Student: The target is a plasmid stabilization system protein from Planctomycetota.

Target sequence: MDYKLIWSPDALTDIEAIGDYISRDSAFYAESTVLKIYESPQSLVNFPKQGRVIPEIGNQNIRELFVFQYRIIYEIKCDEIHILTVIHGKRLLERDQI

Starting binder: QQQQQETEEEEEEEEERIIDEMQELFDTLFEQFLEENGGPDDEYMREAFEKLKRILRWILRFILRQARQ

Modelled complex:
Amino acid sequence: MDYKLIWSPDALTDIEAIGDYISRDSAFYAESTVLKIYESPQSLVNFPKQGRVIPEIGNQNIRELFVFQYRIIYEIKCDEIHILTVIHGKRLLERDQI
Amino acid sequence: QQQQQETEEEEEEEEERIIDEMQELFDTLFEQFLEENGGPDDEYMREAFEKLKRILRWILRFILRQARQ
């Protein structure tokens, strides 16, 4: 079968924090953004190399998808796609987040 | 105006009840998953599941609110 999608606990915590932040202004926008971030990586099970290689890492297996102003950072490991973290697009990816 | 506000509160309370029932179902399915896979208490998987349930509350609220329209 094809790739399996695996959400790390850290990435799930990131989504929750994003939803909490947005909800200060709009519950609707918080909810729709959380849904969009959570559902977006599903396409990776069919197209694992769809995301861009992250220039500062330079590893062909560590890539990113953009959803609104957020970066979904993932790693291709054998037949698995691991969602590692979700960060704001202006943030630099730190080595300890991967 | 007062009647509309009370109706919206009733709908939100019903949505929260539905979400709570779904969360209980998720708990049951997760425990069956752990039992069927033969593992002892798996702390990592329980942590991931608890975080996932919180994300799913956000998603369920959105879905139910859209269905109200």

Tutor: All the structures and binding changes here are computational predictions, not experimental observations.

Student: Tell me whether I59->L affects how the binder binds the target.

Tutor: It seems to: predicted binding weakens sharply. The binder's I59, on its second helix, rests against the target's L35 and Y38, and with leucine no reliable pose emerges. Both side chains are hydrophobic but branch differently, so shape probably matters. The starting design remains the incumbent, our best so far.

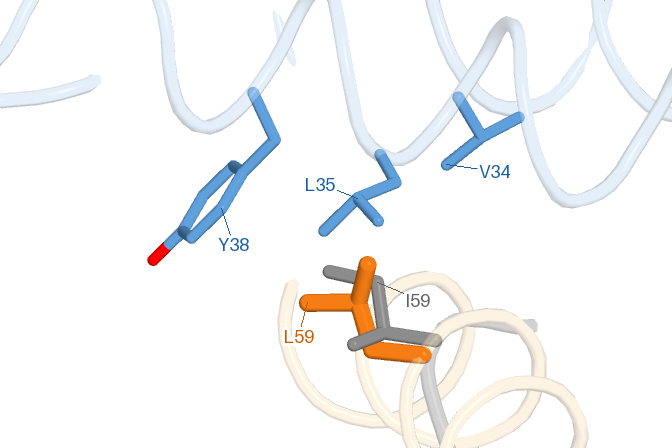
I59->L beside the target's V34, L35 and Y38, with the old side chain gray, the new one orange and target residues blue. The close-ups each come from a single predicted structure, whose polar contacts are dashed; the text counts only contacts that most of the models share.

Student: What's the verdict on Y44->E?

Tutor: Unfavourable, with weaker predicted binding. The tyrosine lies against the target's P9. Glutamate makes no lasting contact, and the binder's K51 loses P9 too. An aromatic ring likely suits proline's nonpolar surface better than a charge does. Y44 stays.

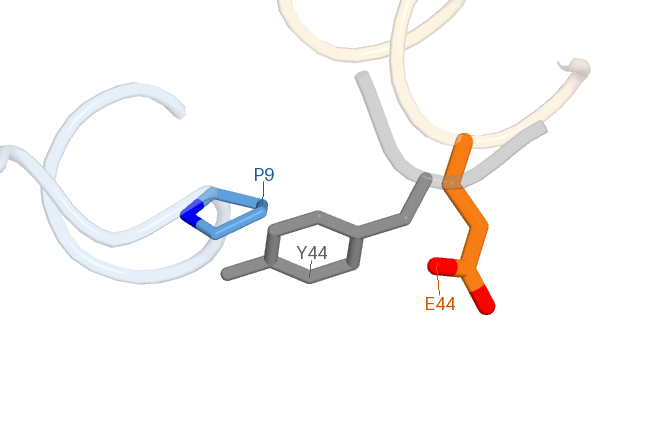
Y44->E near the target's P9.

Student: Does R61->L improve binding, or is it a liability?

Tutor: It's a predicted liability, so R61 stays. The arginine only grazes the target's E31, yet leucine leaves the pose uncertain. Positive charge near that glutamate may help, though so faint a contact explains little.

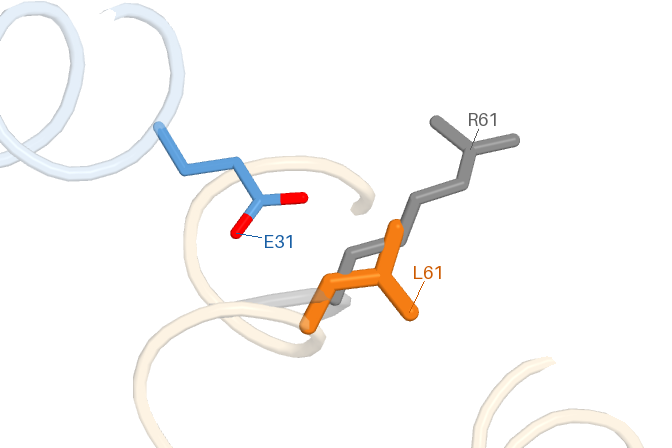
R61->L near the target's E31.

Student: Tell me whether R54->Y affects binding.

Tutor: It seems to: modelled binding weakens. R54 lies against the target's E16 and forms a salt bridge with it. Tyrosine cannot supply that charge, which may be why the binder has no dependable placement. We keep arginine.

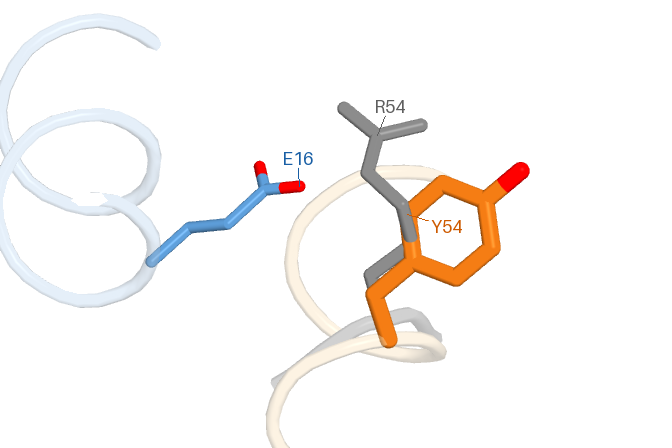
R54->Y near the target's E16.

Student: What's the verdict on A48->L with K51->E?

Tutor: Neutral. Predicted binding is about the same, though the pose shifts. A48 brushed the target's P9 and L12, whereas leucine brushes L5. K51 touched P9 and L12 and hydrogen-bonded to T13, whereas glutamate touches W7 and L12 and hydrogen-bonds to W7's backbone.

The binder's D41 gains a salt bridge to the target's K4, and Y44 leaves P9 for K4 and the L5 backbone. Meanwhile the binder's L52 loses Y38, and its W58 loses D20. Gains and losses apparently cancel, and the incumbent stands.

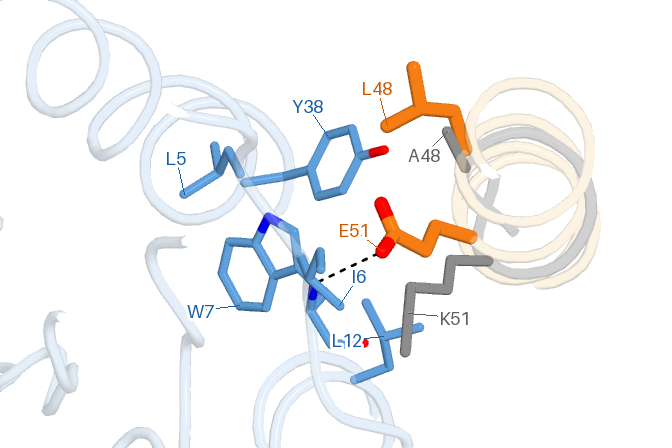
K51->E and A48->L with the target's L5, I6, W7, L12 and Y38, the old binder laid onto the new pose.

Student: Does A48->S with I59->N improve binding, or is it a liability?

Tutor: It's a severe predicted liability, and neither mutation is kept. No reliable pose emerges. A48 had only light contact, so I suspect the polar asparagine facing the target's L35 and Y38, but this design cannot separate the two mutations.

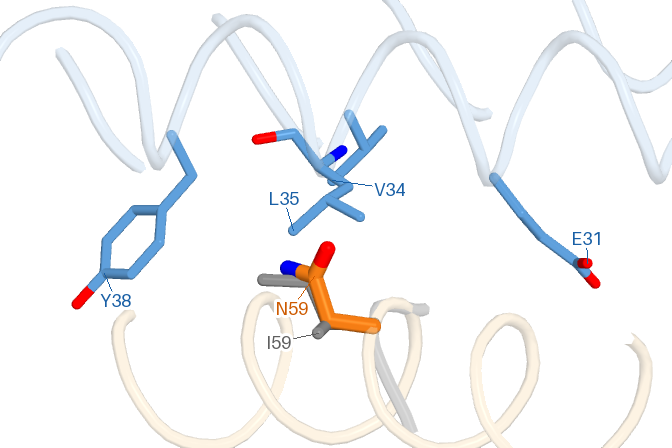
I59->N with the target's E31, V34, L35 and Y38, the variant laid onto the earlier design's pose.

Student: Tell me whether I63->F affects binding.

Tutor: It seems to: predicted binding improves. Isoleucine has no consistent contact with the target, while phenylalanine reaches its L35. The larger ring probably extends the hydrophobic patch formed by the binder's I59 and F62. This design becomes the incumbent.

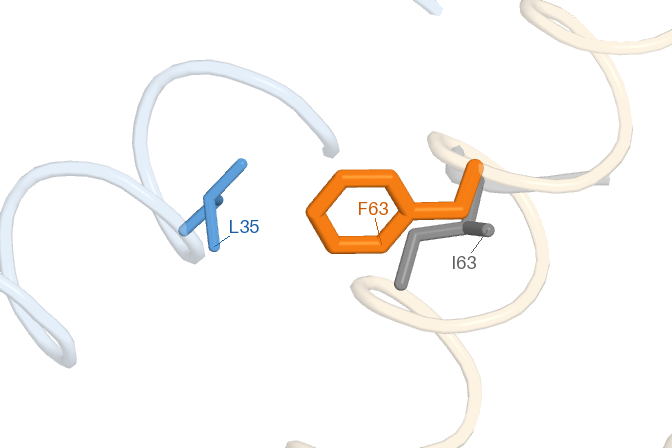
I63->F beside the target's L35.

Student: What's the verdict on W58->Y?

Tutor: Favourable: computed binding improves. Tryptophan sits against the target's G19, D20, E31 and V34. Tyrosine nestles against G19, A30, E31 and V34, and hydrogen-bonds to the backbone of G19 and D20 and to D20's side chain. The binder's I55 also gains contact with L12. The site seems to suit a smaller ring with a polar tip, and Y58 joins F63 in the incumbent.

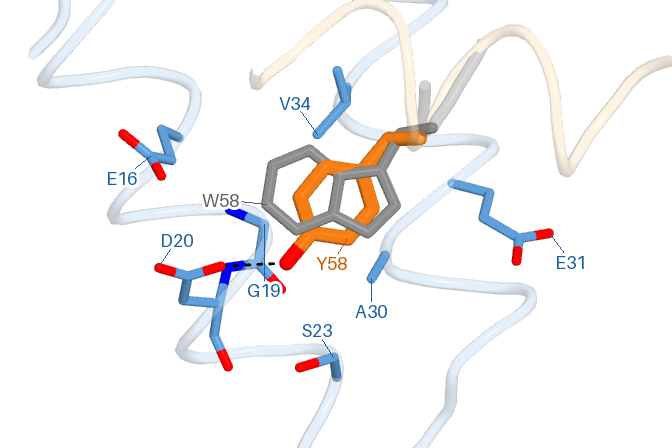
W58->Y among the target's E16, G19, D20, S23, A30, E31 and V34.

Student: Does L56->M improve binding, or is it a liability?

Tutor: Neither; it's predicted to be neutral. Both hydrophobic residues lack a persistent contact with the target, and L56 stays.

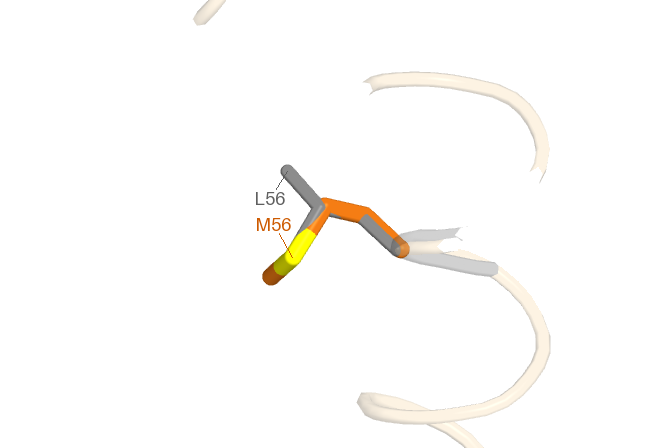
L56->M, with no target residue close enough to draw.

Student: Tell me whether A48->V with I55->V affects binding.

Tutor: It seems to: predicted binding improves. Position 48 touches the target's P9 before and after. V55 retains isoleucine's contacts with L12, I15 and Y38 but gives up E16. Growing one side chain while trimming the other may improve the fit, though neither can be credited alone. Both enter the incumbent.

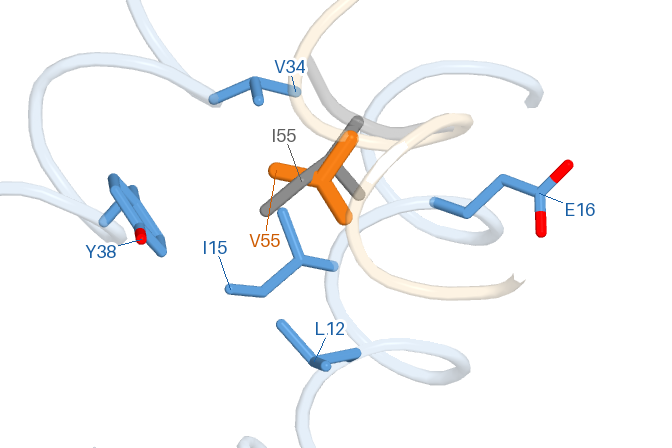
I55->V with the target's L12, I15, E16, V34 and Y38.

Student: What's the verdict on K51->T?

Tutor: Unfavourable, with weaker modelled binding. Threonine touches the target's L12 and T13 but loses lysine's contact with P9 and its hydrogen bond to T13. The binder's E47 also loses P9, although V55 picks up E16. Threonine is probably too short for lysine's role, so K51 stays.

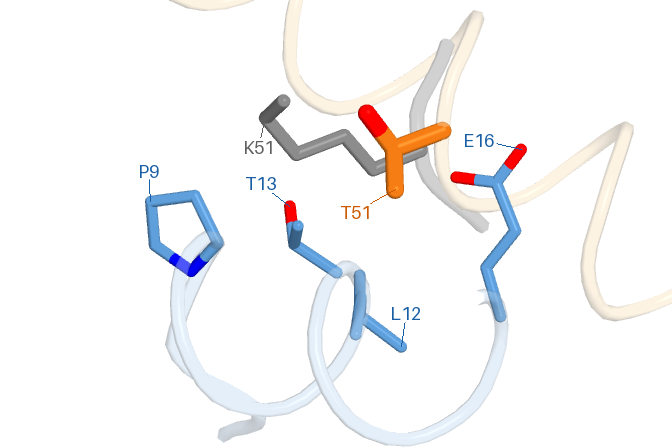
K51->T with the target's P9, L12, T13 and E16.

Student: Does F26->M improve binding, or is it a liability?

Tutor: Neither, in the prediction. This position is on the binder's first helix, and neither residue holds a contact with the target. The incumbent stands.

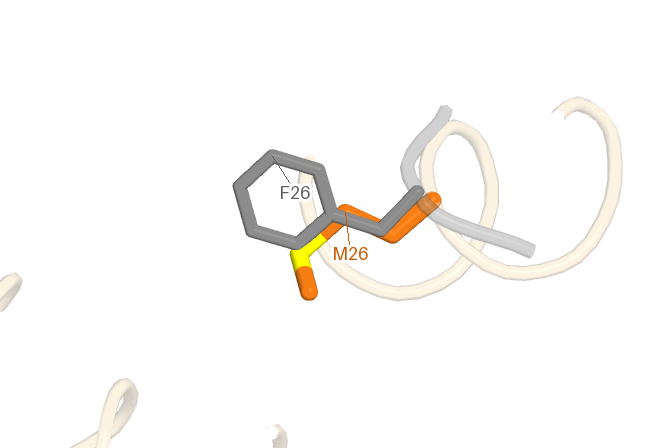
F26->M, with no target residue close enough to draw.

Student: Tell me whether F62->Y affects binding.

Tutor: It isn't predicted to. Either ring lies against the target's F28, E31, S32 and L35. The added hydroxyl finds no hydrogen bond there, so the ring seems to do the work. We keep F62.

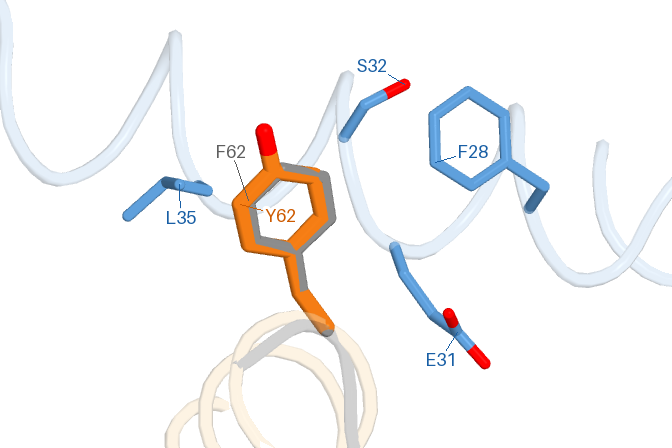
F62->Y with the target's F28, E31, S32 and L35.

Student: What's the verdict on the binder's E15->I with Q32->A?

Tutor: Neutral. Predicted binding is essentially unchanged. These first-helix positions make no lasting target contact before or after, and neither mutation is adopted.

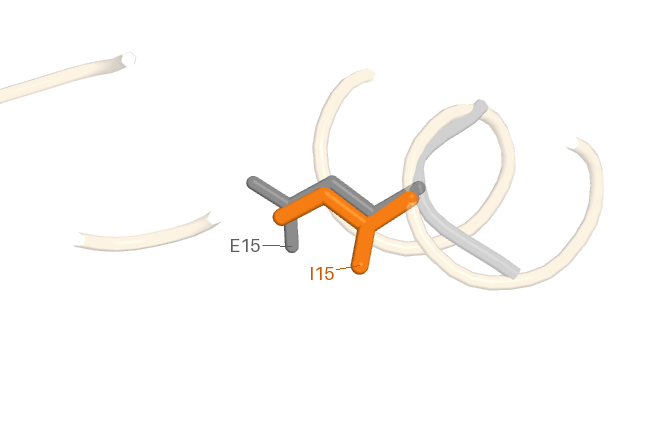
E15->I, with no target residue close enough to draw.

Student: Does K51->M with Y58->F improve binding, or is it a liability?

Tutor: It's a predicted liability. Methionine still touches the target's P9 and L12 but cannot make lysine's hydrogen bond to T13. Phenylalanine occupies tyrosine's site but loses the hydrogen bonds to G19 and D20. Nonpolar contact alone appears insufficient, though either mutation could account for the decline. The incumbent holds.

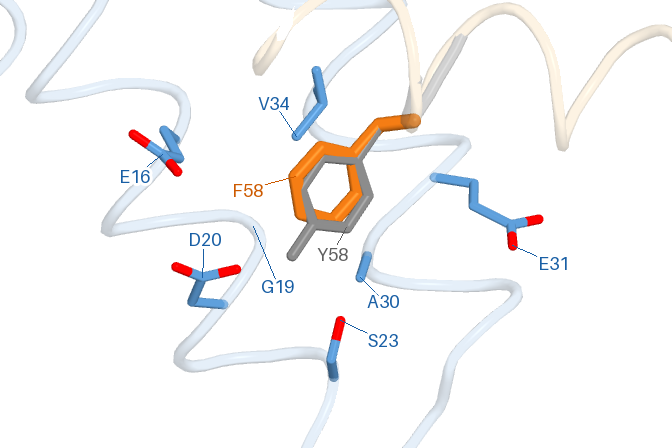
Y58->F among the target's E16, G19, D20, S23, A30, E31 and V34.

Student: Tell me whether Q5->G affects binding.

Tutor: It doesn't appear to in the model. Near the start of the binder's first helix, neither residue engages the target. Q5 stays.

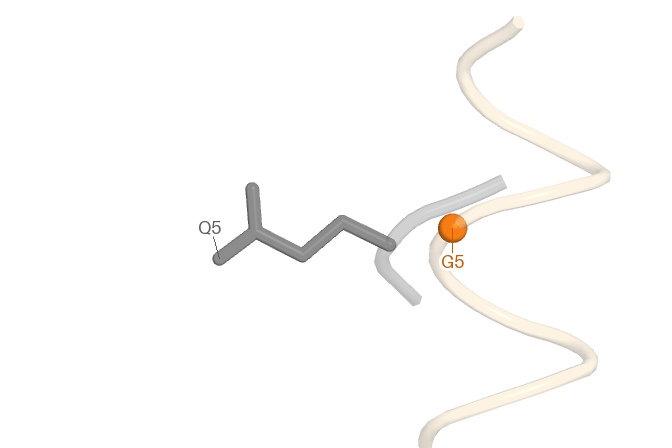
Q5->G, with no target residue close enough to draw.

Student: What's the verdict on L52->F?

Tutor: Neutral, with predicted binding about the same. Leucine touches the target's L12 and Y38, while phenylalanine touches only Y38. The contacts don't explain why losing L12 is tolerated. L52 stays.

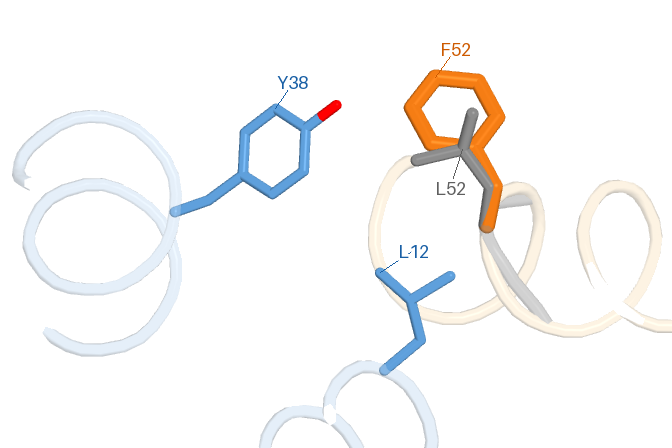
L52->F with the target's L12 and Y38.

Student: Which design is best overall?

Tutor: The incumbent carrying A48->V, I55->V, W58->Y and I63->F. Its predicted binding is far better than the starting design's, and its interface is modelled with confidence.

Final binder: QQQQQETEEEEEEEEERIIDEMQELFDTLFEQFLEENGGPDDEYMREVFEKLKRVLRYILRFFLRQARQ

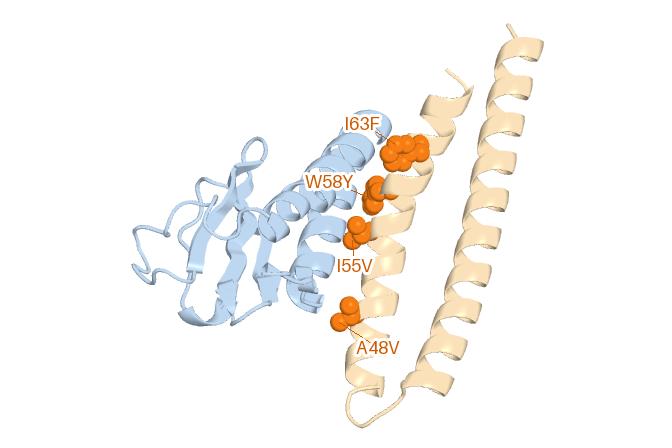
The final complex, with the target pale blue, the binder pale orange and side chains that differ from the start as orange spheres.

Student: What does this target want from a binder?

Tutor: The predictions favor a helix, here the binder's second, laying nonpolar side chains along the target's helical surface. The binder's Y44 and V48 cover the target's P9, while L52 and V55 meet L12 and Y38. Isoleucine at 59 and aromatic rings at 62 and 63 gather around the target's L35. Positions 52 and 62 allow some variation, but even leucine is disfavored at 59.

They also favor well-placed polar groups: tyrosine at 58 for the target's G19 and D20, lysine at 51 for T13, and arginines at 54, 61 and 65 beside E16 and E31. R65 forms a salt bridge, though it is never varied, and R54 touches E16 without one in the final model.

They argue against glutamate at 44, threonine at 51, replacing R54 or R61 with the uncharged residues tried, and stripping the hydrogen bonds from 51 and 58 together. The mutations at 56 and on the first helix, which make no lasting target contact, offer no predicted gain.